# A helical minibinder against a Bacillaceae AAA family ATPase

The starting design was a 74-residue, three-helix minibinder that laid its second helix across an AAA family ATPase from Bacillaceae.

Target sequence: MQNRNNSSIYIISGPYGVGKSTVSNALAQEIEEAALIEGDLIKLMFRGKIQPPREEMRAIIWKNILSLTRNFLENNINVIIDYVVYSELEWLDKHLSDLNVKIHYVVLRADDETIIRRLNQRGDDYLIEGSLYLLDKLENFLPNKNYLYDTTNKQPGEIIHDLISRFDQFCL

Starting binder: SEIEVLFEILEELIQEAVKLAKTEEERRKVRQKFYHLADELEAAMEFEDDEEEFEVGIPIVQRAAQIYIEQKRQ

Backbone model:
Amino acid sequence: MQNRNNSSIYIISGPYGVGKSTVSNALAQEIEEAALIEGDLIKLMFRGKIQPPREEMRAIIWKNILSLTRNFLENNINVIIDYVVYSELEWLDKHLSDLNVKIHYVVLRADDETIIRRLNQRGDDYLIEGSLYLLDKLENFLPNKNYLYDTTNKQPGEIIHDLISRFDQFCL
Amino acid sequence: SEIEVLFEILEELIQEAVKLAKTEEERRKVRQKFYHLADELEAAMEFEDDEEEFEVGIPIVQRAAQIYIEQKRQ
Repeated sequence: MQNRNNSSIYIISGPYGVGKSTVSNALAQEIEEAALIEGDLIKLMFRGKIQPPREEMRAIIWKNILSLTRNFLENNINVIIDYVVYSELEWLDKHLSDLNVKIHYVVLRADDETIIRRLNQRGDDYLIEGSLYLLDKLENFLPNKNYLYDTTNKQPGEIIHDLISRFDQFCL
Repeated sequence: SEIEVLFEILEELIQEAVKLAKTEEERRKVRQKFYHLADELEAAMEFEDDEEEFEVGIPIVQRAAQIYIEQKRQ
């Protein structure tokens, strides 16, 4: 018997310069009904004269992502989350477990030369040092070990076809 | 802690840089740039122990200060 709720969650993590935005946008175009939630855009919603305390800001962003995700899934819309995941993965899995949906988790990585080239091409060279630092931390973070995907020297269409065929390997 | 001082400096730089921006488009770009640097500082807190997070954080705040100084001179 088929499950009536066949919507899925796709979490695309990784440092700047690995192709995260390109992959998440391309994935959204390949999935029939998909919403793309970009964490950076939620962060840009903070426009007040006073910012939330730093320790609260990431929690607020993730809680808003979770709320949007629940609403889309309740309406049978697949959800793609484009935002870097540090230690929140277990928390996310726990808080979505009641929905009985597949959660696919991909941590994009690329070699240093590819990241440097992509960031330079976009005029984002100020991010190079931090991106390479974060790459090292994310790809060596044990919980991420089985969810790494290498984008080195690959075109977006190539990446998406490969990922779609293998998403069951990235299921939490 | 010492890392909290770096966050305070970065948060002040963000607010001062936003005040210098003359259009909404410029403010959005300025916020995005500094929020990306703040994300790097938060990553240092997440992945480093207390002794090393400050050392990793100093270059991040230095880059932020350089960007602010360049913006102010324009």

Along helix 2, binder Y35 and D39 met target K43, while binder A43, E46 and F47 gathered around target Y86. Helix 1 reached target R54, and helix 3 rested against target Y126 and Y133.

All structures and binding effects described here were computed, not measured in a laboratory. Each candidate was made from and compared with the reference, the best design up to that point. Substitutions always refer to the binder.

## The loop and the interface margins

The first candidate, E48L, replaced a loop glutamate that lay against target Y133, hydrogen-bonded to it and formed a salt bridge with target K137. For this binder, E48L was predicted to hinder binding. Leucine still touched Y133 but made neither polar interaction, a loss that probably outweighed new contacts from binder L37 and E40. The starting design remained the reference.

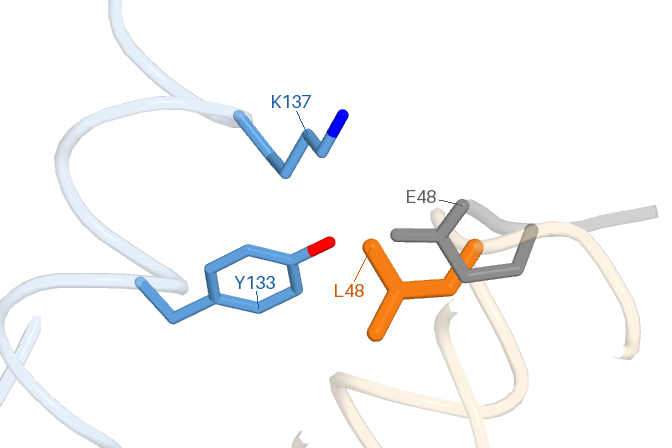
E48L beside target Y133 and K137, with the old side chain in gray, the new one in orange and target residues in blue. Only one of the repeated predictions is pictured each time, with dashes for its possible hydrogen bonds; the discussion ignores those that don't recur across predictions.

R63K changed a helix 3 arginine that only grazed target Y126. Following R63K, the binder was predicted to bind about as strongly as before. Lysine settled against Y126 and kept the positive charge, apparently too similar a residue to matter. It was not retained.

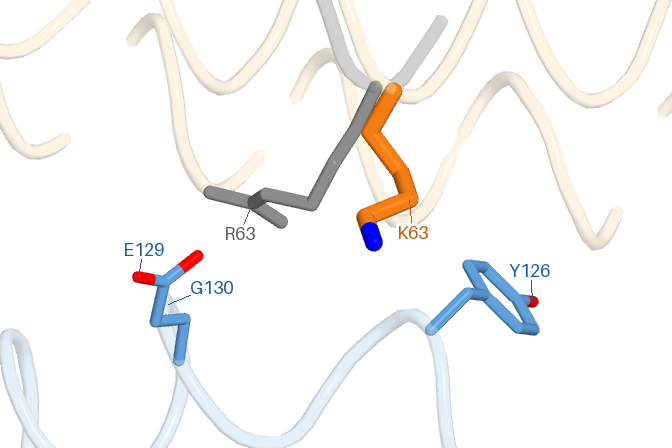
R63K beside target Y126, E129 and G130.

E4A shortened a helix 1 glutamate with no lasting target contact. In the model, this variant engaged the target about as strongly as the reference did. Alanine made no steady contact either, which suggested that the position contributed little, and E4 stayed.

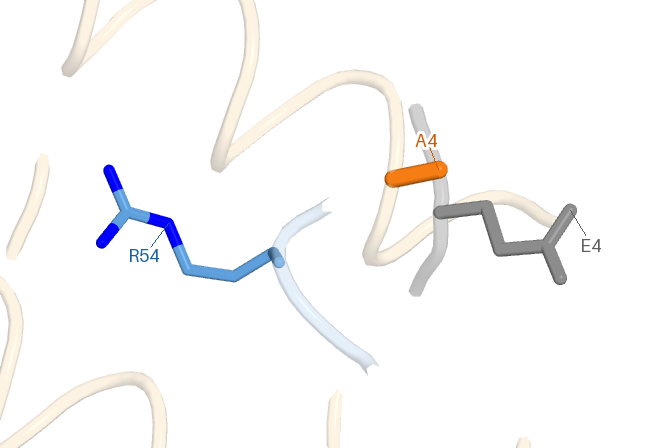
E4A with target R54.

E4V put a branched, nonpolar residue in place of the same unengaged glutamate. The short version for E4V: likely no change in predicted binding. Valine, like alanine, found no stable partner on the target and was set aside.

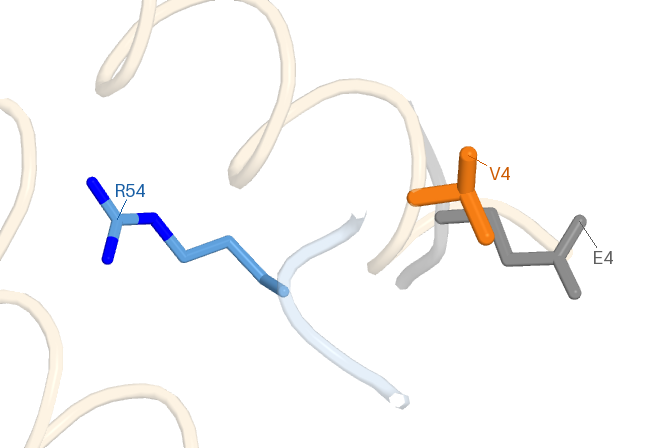
E4V with target R54.

R28H exchanged a helix 2 arginine that brushed target L44. The substitution was computed to be roughly binding-neutral. Histidine was just as peripheral, and although binder L37 and E40 gained contacts with target L127, and E40 with the backbone of target S131, these brought no evident benefit. The reference stood.

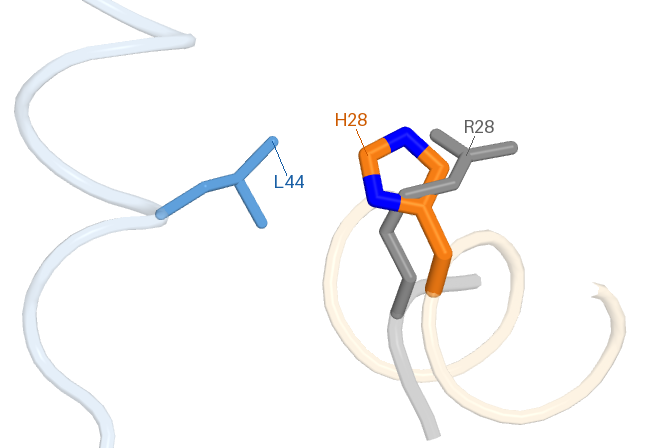
R28H near target L44.

E48D shortened the loop glutamate that engaged target Y133 and K137. Afterward, the binder was expected to hold the target about as well as before. Aspartate preserved the packing, the hydrogen bond and the salt bridge, suggesting that the carboxylate mattered more than its reach. E48 was kept.

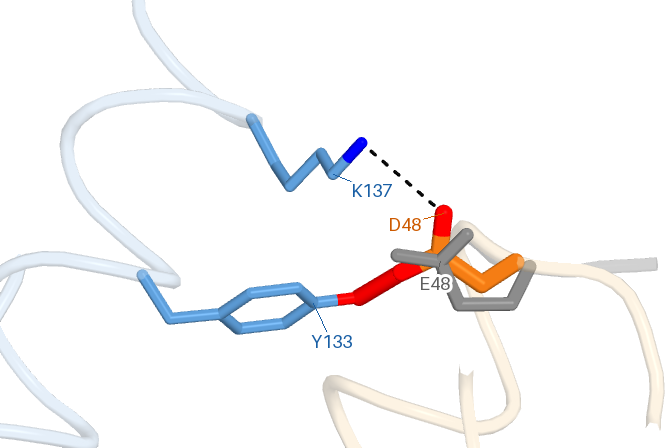
E48D beside target Y133 and K137.

E48Y offered those same partners of E48 an aromatic ring. This variant was predicted to engage the target less strongly than the reference did, and was dropped. Tyrosine lay against both target residues and hydrogen-bonded to the Y133 backbone, but the salt bridge was gone. Together, the leucine, aspartate and tyrosine results pointed to a need for negative charge beside target K137.

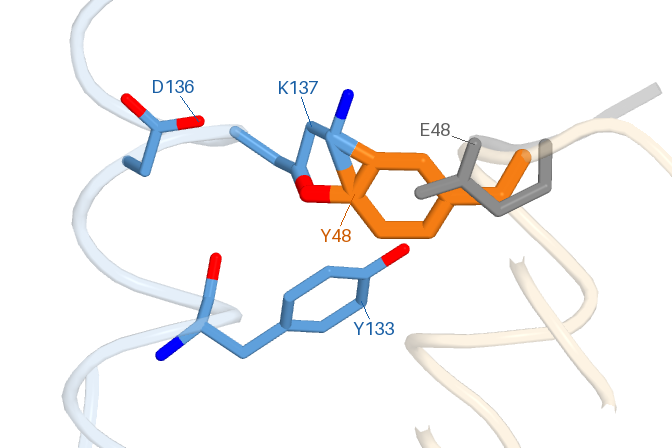
E48Y beside target Y133, D136 and K137.

## Helix 2 around target Y86

E42F replaced a glutamate that rested against target R58 and Y86. In short, predicted binding was about unchanged. Phenylalanine kept both neighbors and also reached target R54 and E55, while binder L37 and E48 lost their packing against target Y126 and Y133, respectively. Gains and losses may have cancelled, and the candidate was not adopted.

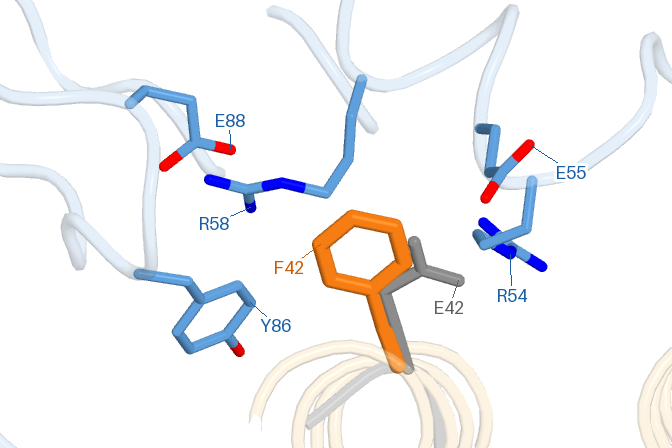
E42F among target R54, E55, R58, Y86 and E88.

A43L enlarged an alanine that touched target Y86. For this binder, A43L was modelled as essentially neutral. Leucine extended to target Y133 and L134, but binder D39 lost its hydrogen bond to target Y16 and binder E46 lost contact with Y86. The site seemed to accept nonpolar bulk without rewarding it, and alanine stayed.

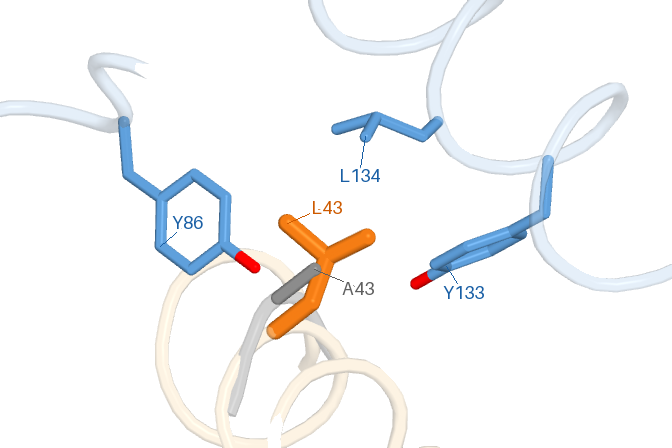
A43L beside target Y86, Y133 and L134.

E46L removed a glutamate that leaned on target Y86 and hydrogen-bonded to target S87. Following E46L, computed binding was about as strong as before. Leucine kept only the Y86 contact, so the hydrogen bond appeared dispensable. The reference did not change.

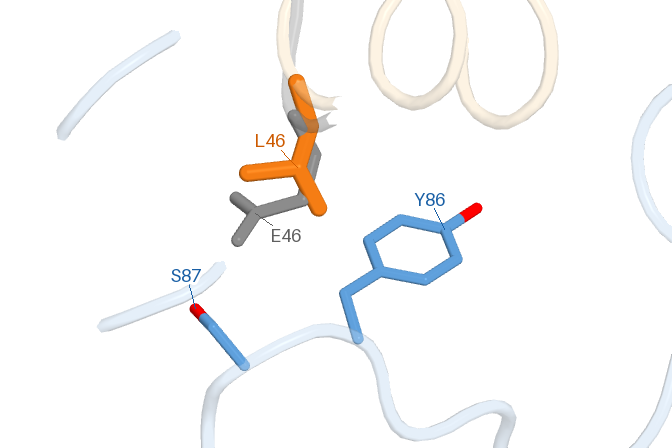
E46L beside target Y86 and S87.

E42D took one methylene from the glutamate lying against target R58 and Y86. The E42D variant was predicted to engage the target more strongly than the reference did. Aspartate gave up both contacts and formed a salt bridge with target R54. The shorter chain probably placed its charge better for that arginine, which phenylalanine had touched without benefit. E42D was carried forward in the new reference, although binder E4 now sat near the like-charged target E55.

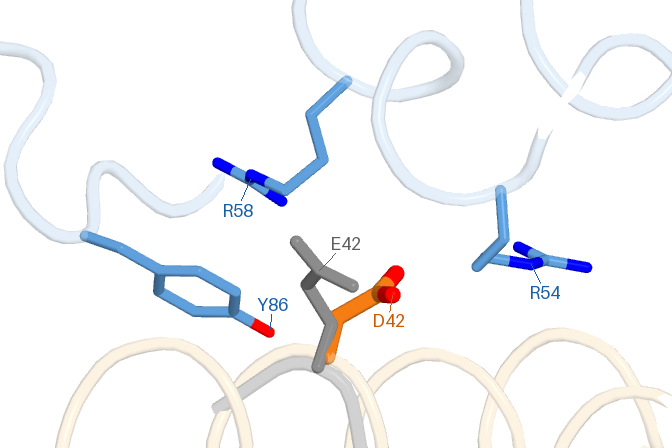
E42D beside target R54, R58 and Y86.

## The target's tyrosines

K33A truncated a helix 2 lysine that lay against target Y126. The short version for K33A: likely worse binding, by prediction. Alanine still touched Y126, so the contacts did not explain the result, though a methyl group may cover a ring less well than lysine's long chain. K33 was retained.

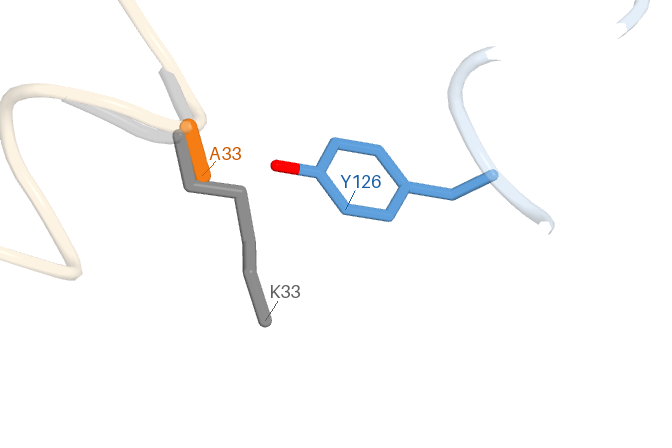
K33A beside target Y126.

A43N put an amide in place of the alanine beside target Y86. For this binder, A43N was predicted to hinder binding severely. Asparagine hydrogen-bonded to Y86 and reached target Y133 and L134, while the backbone hydrogen bond between binder D39 and Y86 disappeared, as did the packing of binder R31 against target R47. Leucine had been tolerated in the earlier reference, so partly burying a polar group was a likelier cause than size. Alanine stayed.

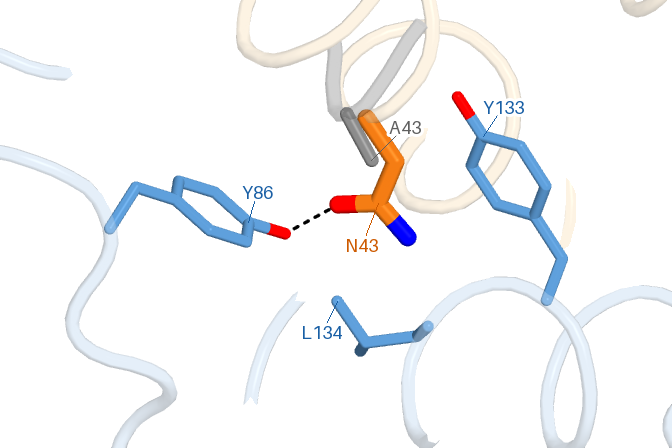
A43N beside target Y86, Y133 and L134.

V56I lengthened a helix 3 valine in contact with target Y133. With this substitution, the binder was expected to bind much as before. Isoleucine met the same ring and nothing new, so its extra carbon presumably added little. It was not carried forward.

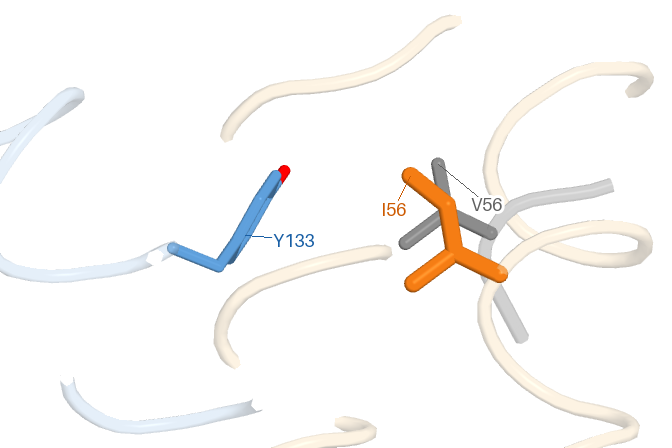
V56I beside target Y133.

E46K reversed the charge of the glutamate that contacted target Y86 and S87. In the model, this variant engaged the target far less strongly than the reference did, and it was discarded. Lysine kept Y86, lost S87 and came close to target R54 and R58. Since leucine had shed the S87 hydrogen bond without apparent cost, repulsion from the arginines was the likelier explanation.

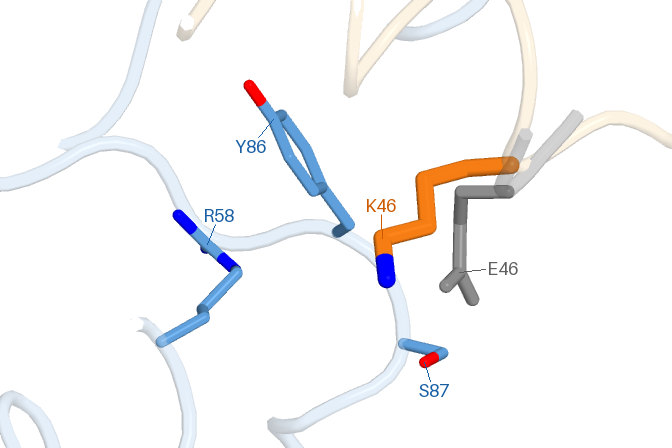
E46K beside target R58, Y86 and S87.

## Around target K43 and R54

Y35W enlarged a helix 2 tyrosine that nestled against target K43 and L44 and hydrogen-bonded to the backbone of target F46. In brief, the prediction was worse binding. Tryptophan kept only K43, and binder R31 lost contact with target R47. Tyrosine's smaller ring and its hydroxyl probably fitted this site better, and Y35 remained.

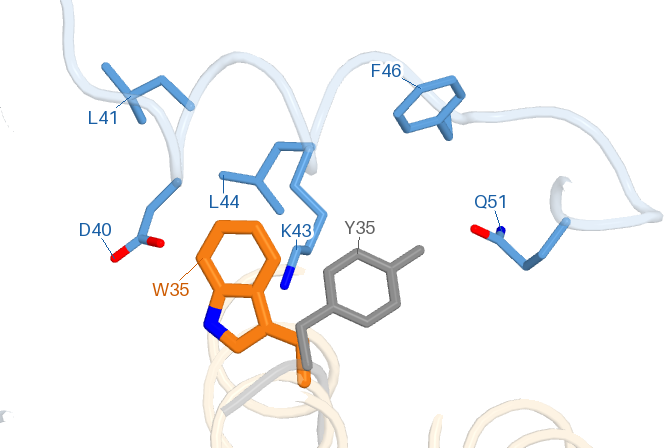
Y35W among target D40, L41, K43, L44, F46 and Q51.

F7V reduced a helix 1 phenylalanine that rested on target R54. For this binder, F7V was predicted to help binding. Valine still touched R54, and binder M45 now joined it there. Binder Y35 gained a hydrogen bond to target Q51, and binder D39 packed against target K43, while binder E4 was no longer close to target E55. Removing the ring may have let the neighboring side chains seat more closely. This candidate became the reference.

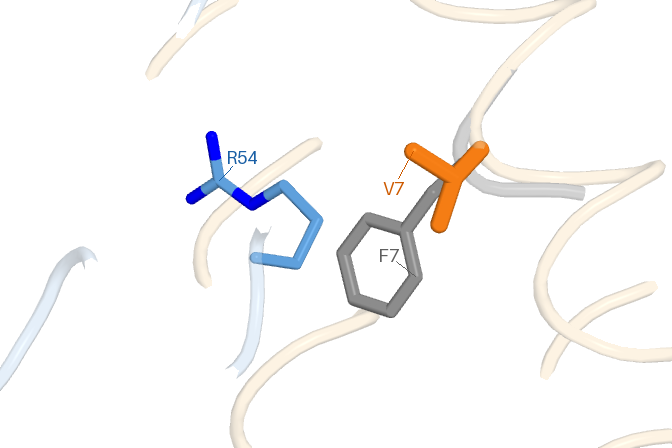
F7V beside target R54.

D39N neutralized a helix 2 aspartate that formed a salt bridge with target K43 and a backbone hydrogen bond with target Y86, and that lay near the like-charged target D40. Following D39N, the binder was predicted to bind far more weakly. Asparagine kept the Y86 bond and hydrogen-bonded to target Y16, D40 and K43, and binder D42 picked up a salt bridge with K43. Apparently none of this replaced a negative charge at position 39, and the substitution was rejected.

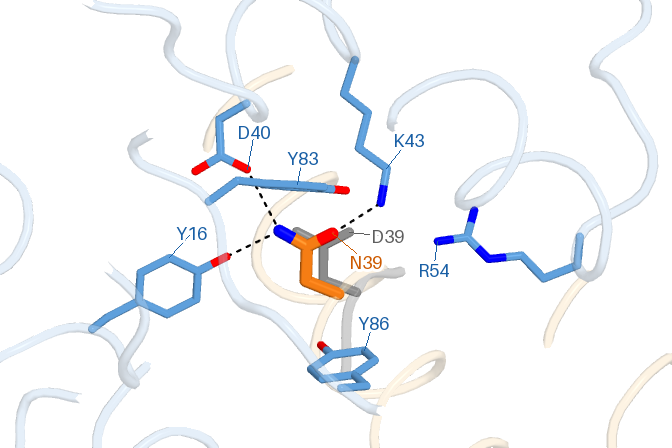
D39N among target Y16, D40, K43, R54, Y83 and Y86.

## The interface as a whole

The best design was F7V+E42D. It was predicted to bind far better than the starting design, with a confidently modelled interface.

Final binder: SEIEVLVEILEELIQEAVKLAKTEEERRKVRQKFYHLADELDAAMEFEDDEEEFEVGIPIVQRAAQIYIEQKRQ

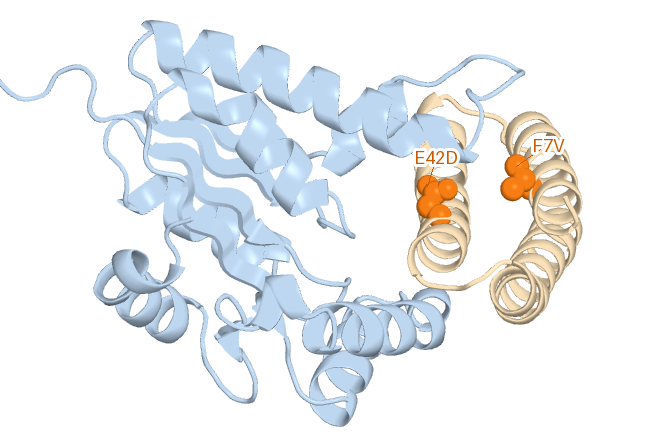
The whole final complex, with the target in pale blue, the binder in pale orange and the side chains of F7V+E42D as orange spheres.

The predictions favored acidic binder residues facing the target's basic ones: aspartate at 39 for target K43, aspartate at 42 for target R54, and either acid at 48 for target K137. Around these, they favored valine over phenylalanine at binder position 7, tyrosine over tryptophan at 35, lysine over alanine at 33, and a nonpolar residue at 43. Binder H36 and F47 also sat in the interface but were never varied, while positions 4, 28, 56 and 63 were indifferent to the substitutions tried.

The changes to avoid, by these predictions, were neutralizing binder position 39 or 48, putting a polar amide at 43, and placing a positive charge at 46 near the target's arginines. Extra contacts alone were a poor guide, and added bulk never improved predicted binding. Both retained substitutions made a side chain smaller, and both faced target R54.